Engineer: The target is a bacterial YafQ family toxin from a type II toxin-antitoxin system: MLEARETTTLRRDLRRVIAQGKDFELFRAVLSCLVNEEPLDPKYRDHALSHNWKGYRELHIQPDWLLIYKITGNILILARTGSHSELFG

The starting nanobody, numbered sequentially along its chain, is: QVQLVESGGGLVQAGDSLRLSCAASGLTNSNLVLGWFRQAPGREREFVASISRSGGTRYGTDSVKGRFAISRDNAKNTMYLQMNSLKPEDTAVYYCAAFLIIAGLPIVLYWGQGTQVTVSS

The two are predicted to dock like this:
Amino acid sequence: MLEARETTTLRRDLRRVIAQGKDFELFRAVLSCLVNEEPLDPKYRDHALSHNWKGYRELHIQPDWLLIYKITGNILILARTGSHSELFG
Amino acid sequence: QVQLVESGGGLVQAGDSLRLSCAASGLTNSNLVLGWFRQAPGREREFVASISRSGGTRYGTDSVKGRFAISRDNAKNTMYLQMNSLKPEDTAVYYCAAFLIIAGLPIVLYWGQGTQVTVSS
């Protein structure tokens, strides 16, 4: 079981996503899978990032709702969440 | 496999005390917060109290904080809720929960089955 940690930016991102009316249960379900190191459903299209995000991964909670995270040792770092345009411009 | 098992619920009279226990298994190397939520008939499930692995506590309302005390035994992976001066409005199903706090929000990963507390006047 991984120890989850959030960034300050993730706190702001998540508050924005909730204010947009996104289904928080979808975030909780993904977080549960990550913390428990369970296989991610292929629909999440989880993949490694490169360049500015080298060492991080991205998955799609929904088609235009992303989660950027990193696993290092026993730590799950929750870095960013939101739409592709919000995160990458 | 994380499992949360509540015990200690029952029928008591107003003014009585009751101690709830939650035995947690499968939390080895976990940094989850443990806590209690309750749900009265016809109402939303509400936060009662929580305790982190380091012993930091939070309470849902001032009324609960003055009467209830949460504690945790990390060696046994068990937490306790001491409920004193019980009132009829404390009547509810009490749920043990294991959760993360992200952006100030409890993200409950695991729920217990619940234990009924009934306080008669």

Analyst: Every structure here, and every gain, loss or tie in binding, is computed rather than measured.

Engineer: Assume I101G and P106Q are introduced in the binder's CDR3. Is binding predicted to drop?

Analyst: Yes, it's predicted to drop sharply, so the starting design remains our reference. I101 only grazes target E6 and P106 only grazes target F24, yet the new design has no reliable binding position. Adding glycine and removing proline both free the backbone, so the loop may lose its shape.

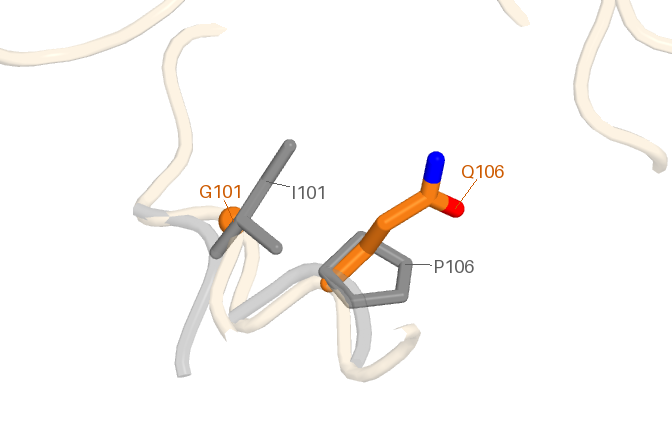
I101G and P106Q on the reference pose, with old side chains gray and new ones orange; target residues, blue elsewhere, are too distant to appear. Throughout, dashed lines are the polar contacts of just the one model drawn; a bond that most other predictions lack is treated as absent in the text.

Engineer: Would L100F with A103E, also in CDR3, count as affinity-maturing?

Analyst: No, predicted affinity erodes badly. In the reference, L100 rests against target A4 and L31, while A103 lies against target R11 and L14 and hydrogen-bonds through its backbone to target E6. No convincing complex emerges after the swaps. Either larger side chain could crowd its site.

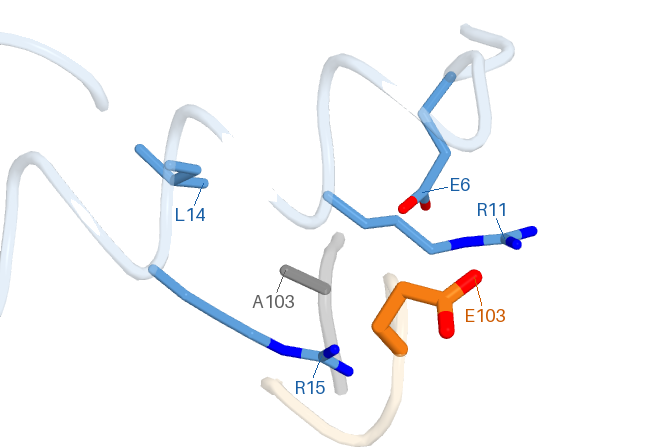
A103E on the reference pose, among target E6, R11, L14 and R15.

Engineer: What does L109F in CDR3 do to complex formation?

Analyst: It's predicted to be strongly disfavoured. L109 sits against S32 and V35 on a target helix, and with phenylalanine the binder can't be placed with confidence. Both residues are hydrophobic, so the ring's size or shape is the likelier problem.

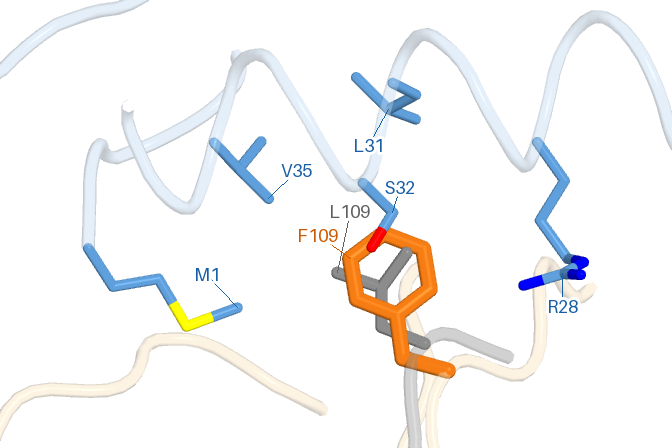
L109F with target M1, R28, L31, S32 and V35.

Engineer: Suppose I107Y goes into the same loop. Is binding expected to fall?

Analyst: Yes, it's expected to fall steeply, with no dependable bound arrangement. I107 nestles among target F24, F27, R28 and L31, a largely hydrophobic helical patch. Tyrosine may be too bulky there, or may bury its hydroxyl without a partner.

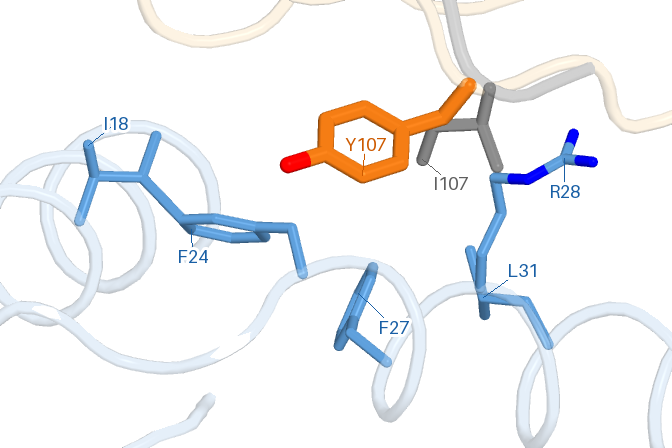
I107Y amid target I18, F24, F27, R28 and L31.

Engineer: Would the binder swap L109S mature affinity?

Analyst: No, modelled affinity is far lower, and the binding position becomes uncertain. Serine offers little to replace leucine's packing against target S32 and V35. Since phenylalanine also fares badly, this position seems to suit a medium-sized aliphatic side chain.

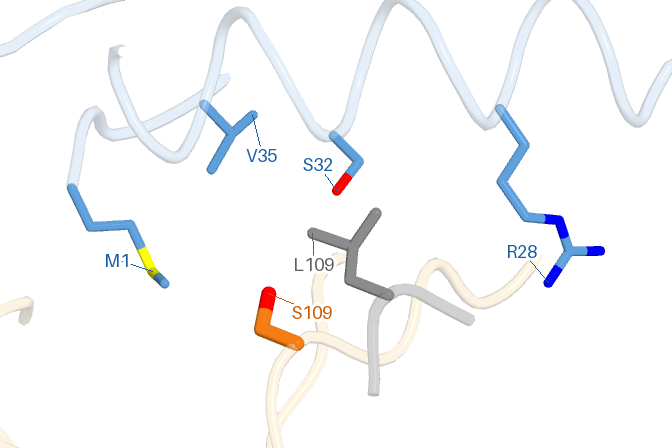
L109S beside target M1, R28, S32 and V35.

Engineer: Predict the effect of S30E, in CDR1, on complex formation.

Analyst: The complex is predicted to be much less favoured. S30 touches target M1, whereas the glutamate design finds no clear fit. Target E3 is nearby, so repulsion between the two acids is plausible.

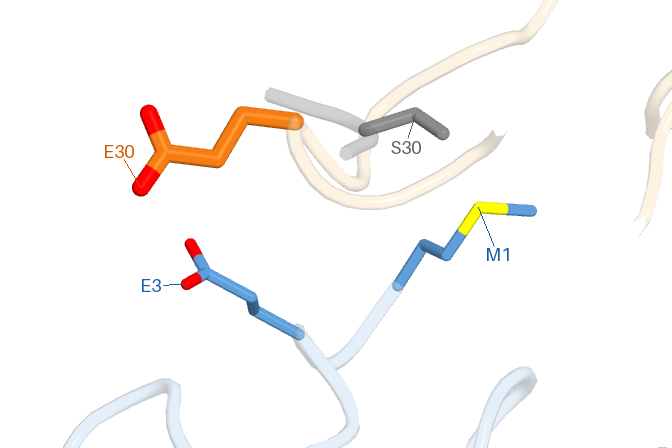
S30E on the reference pose, near target M1 and E3.

Engineer: Assume N29A is introduced next door. Is binding predicted to drop?

Analyst: No, it's predicted to rise, and this design becomes the reference. N29 only brushes target M1 and N74, while alanine packs against target M1 and E3. Binder T28 gains a hydrogen bond to the target M1 backbone, and binder S30 gains backbone and side-chain bonds to target E3. The smaller residue may let CDR1 settle closer. In exchange, binder L100 loses its packing against target L31, as does binder L109 against target V35.

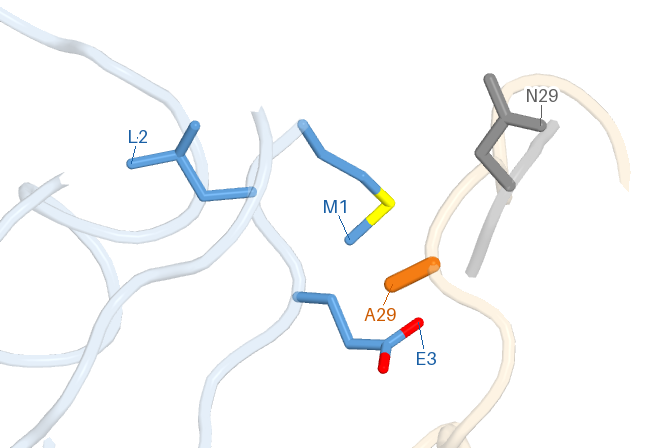
N29A with target M1, L2 and E3, the old binder laid onto the new pose.

Engineer: With A29 in place, would P106F and I107R in CDR3 be affinity-maturing?

Analyst: No, computed affinity falls a long way, leaving no credible docking. P106 makes little contact with target F24, but I107 fills the patch formed by target F24, F27, R28 and L31. Arginine would bring charge into that greasy site, beside another arginine. That is the likelier cause, though the proline swap may contribute.

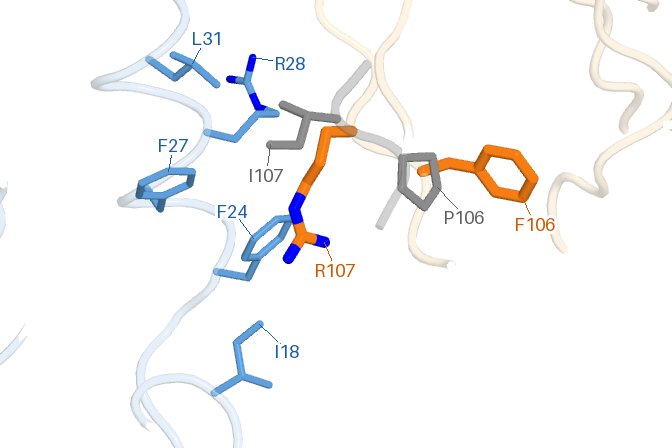
I107R and P106F on the reference pose, with target I18, F24, F27, R28 and L31.

Engineer: How do I102R and A103T in CDR3 affect complex formation?

Analyst: It's predicted to be heavily disfavoured, and the new contacts can't be assigned reliably. In the reference, I102 leans on target E6, and A103 bonds to it while fitting against target R11 and L14. Arginine could in principle pair with E6, but R11 might repel it, and branched threonine might not fit where alanine does. The two effects can't be separated.

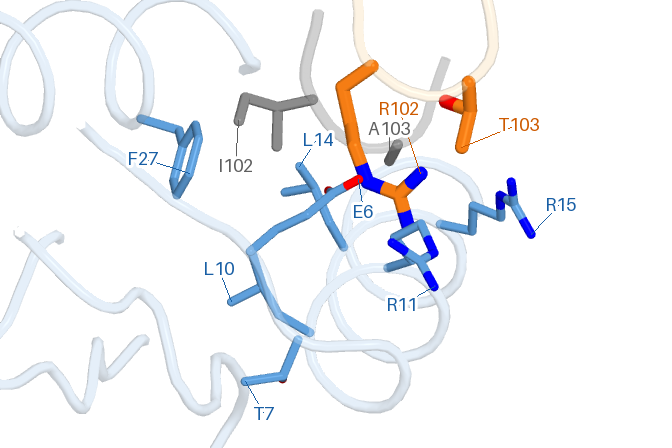
I102R and A103T on the reference pose, with target residues including E6, R11 and L14.

Engineer: Suppose CDR1 takes L27W. Is binding expected to weaken?

Analyst: Yes, it's expected to weaken. L27 skims target M1, and tryptophan keeps no consistent target contact. Binder S30 also loses its backbone hydrogen bond to target E3, suggesting that the large ring shifts the loop.

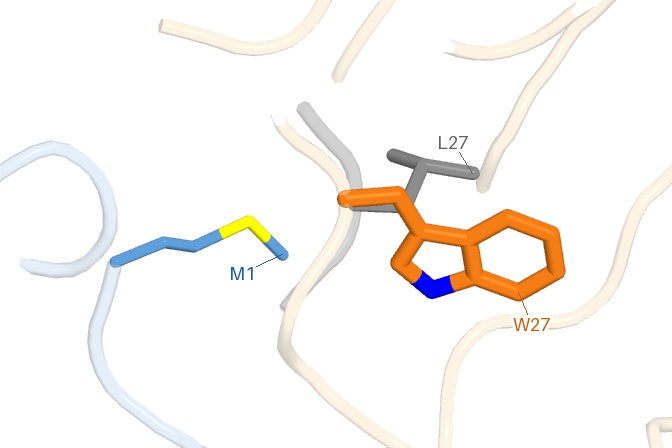
L27W near target M1.

Engineer: Would N31L, in the same loop, improve affinity?

Analyst: No, predicted affinity is much poorer, with no trustworthy placement of the binder. In the reference, N31 lies against target E3 and hydrogen-bonds to the backbone of target A4. Leucine's side chain can't form that bond, which probably matters along this strand.

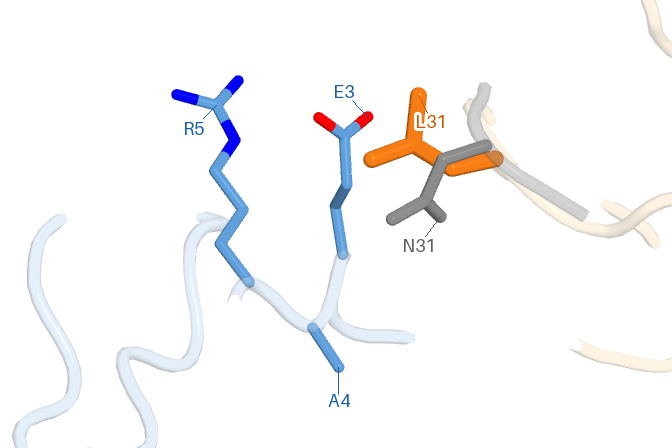
N31L on the reference pose, alongside target E3, A4 and R5.

Engineer: Predict complex formation with L32F in CDR1 and I102N in CDR3.

Analyst: It's predicted to be far less favourable, with no well-defined complex. L32 packs against target M1, and I102 against target E6. Phenylalanine may crowd the first site, while asparagine puts a polar group near target L10, L14 and L78. Either could be responsible.

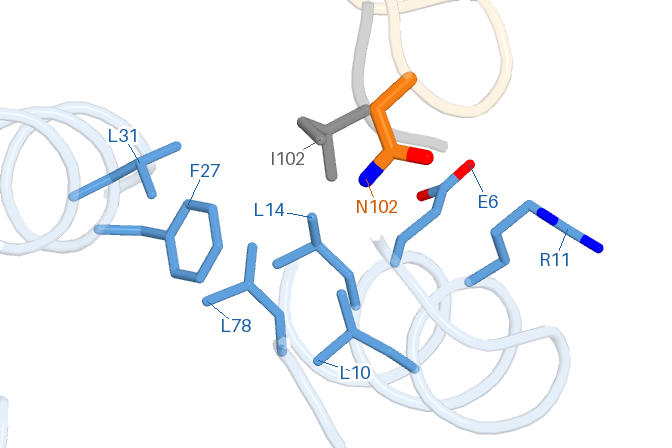
I102N on the reference pose, with target residues including E6, L10, L14 and L78.

Engineer: Assume the binder carries I107D. Does predicted binding drop?

Analyst: Yes, predicted binding drops severely, and no reliable fit remains. Target R28 could offer a salt bridge, but aspartate would put a charge against target F24, F27 and L31, where isoleucine packs. Together with tyrosine and arginine, it suggests a need for a compact, nonpolar side chain.

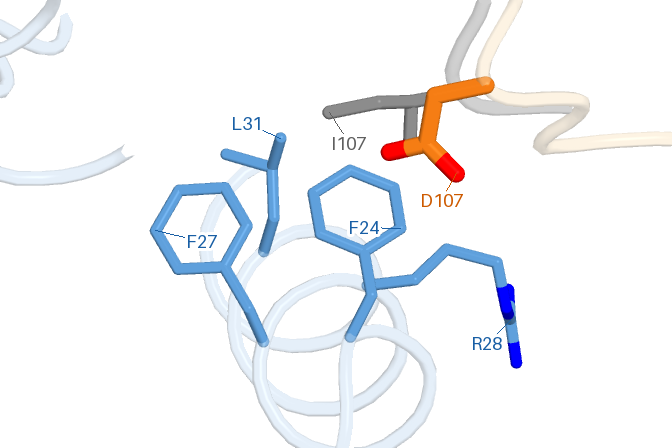
I107D on the reference pose, among target F24, F27, R28 and L31.

Engineer: Would L100V and Y110G in CDR3 be considered affinity-maturing?

Analyst: No, they erode modelled affinity. L100 now only grazes target A4 and L31, whereas Y110 packs against target M1 and N36 and hydrogen-bonds to the latter. Neither replacement holds a steady contact. Binder V2 picks up target M1 and binder I102 picks up target L78, without making up the difference. Losing the tyrosine probably costs more, though the pair doesn't isolate it.

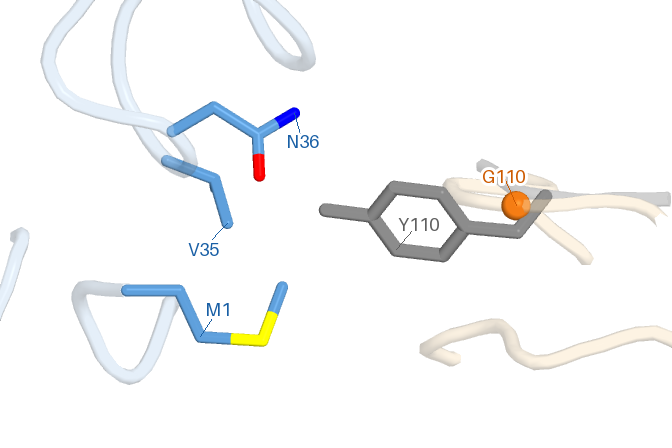
Y110G with target M1, V35 and N36.

Engineer: What do S30T in CDR1 and V108F in CDR3 do to complex formation?

Analyst: They're predicted to favour it, so both join A29 in the reference. T30 keeps serine's backbone and side-chain hydrogen bonds to target E3. V108 scarcely reaches target R28, while F108 hydrogen-bonds to it through the binder's backbone. The ring may therefore act indirectly, by positioning the loop, but neither swap can take the credit alone.

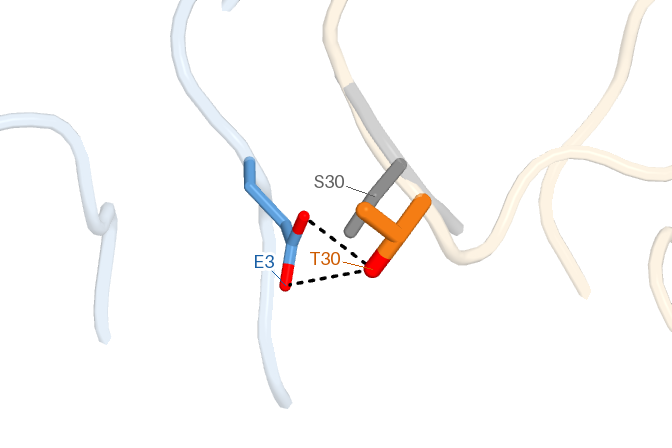
S30T beside target E3.

Engineer: Suppose L105Y and P106R are added in CDR3. Is binding predicted to drop?

Analyst: No, it's predicted to stay about level, so the reference is unchanged. L105 packs against target I18 and F24, and tyrosine keeps both while adding target L14. R106, like proline, only brushes target F24. The extra contact brings no clear net gain, and proline appears dispensable, at least in this pairing.

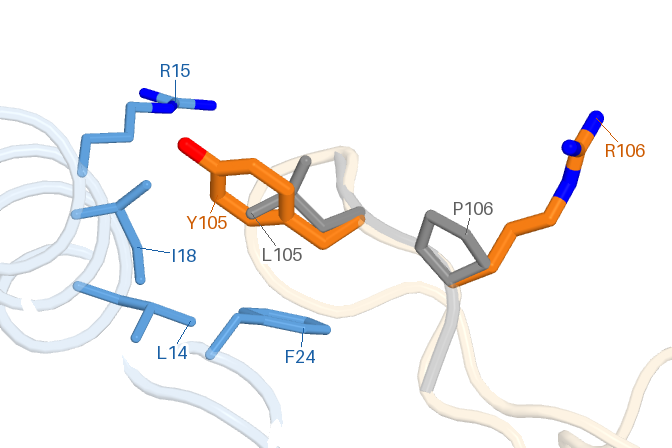
L105Y and P106R with target L14, R15, I18 and F24.

Engineer: Which design comes out best overall?

Analyst: The one carrying N29A, S30T and V108F, which has a confidently modelled interface and is predicted to bind far better than the start: QVQLVESGGGLVQAGDSLRLSCAASGLTATNLVLGWFRQAPGREREFVASISRSGGTRYGTDSVKGRFAISRDNAKNTMYLQMNSLKPEDTAVYYCAAFLIIAGLPIFLYWGQGTQVTVSS

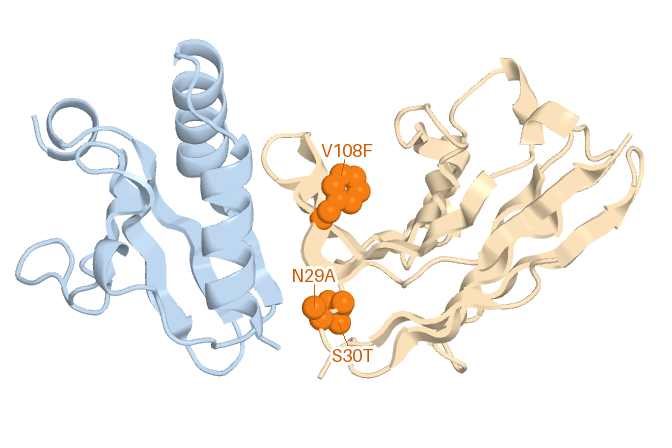
The whole final complex, with the target pale blue, the binder pale orange and the side chains changed by N29A, S30T and V108F as orange spheres.

Engineer: So what does this target want from a binder?

Analyst: At the target's N-terminus, the predictions favour a close-fitting CDR1 that makes hydrogen bonds. That means a small A29, a hydroxyl at position 30 for target E3, T28 and N31 to bond with the target backbone, and L32 against target M1.

Along the target's helices, they favour a hydrophobic CDR3, with a small A103 against target R11 and L14, aliphatic I107 among target F24, F27 and L31, and leucine at 109. I102 covers target E6, Y110 bonds to target N36, and F108, favoured together with T30, offers its backbone to target R28. Binder positions 105 and 106 show some latitude.

The predictions argue against charge or tyrosine at binder position 107, phenylalanine or serine at 109, glutamate at 30, leucine at 31 and tryptophan at 27. Less certainly, since these swaps come in pairs, they discourage glycine at 101, polar residues at 102, enlarging A103 and removing the ring of Y110.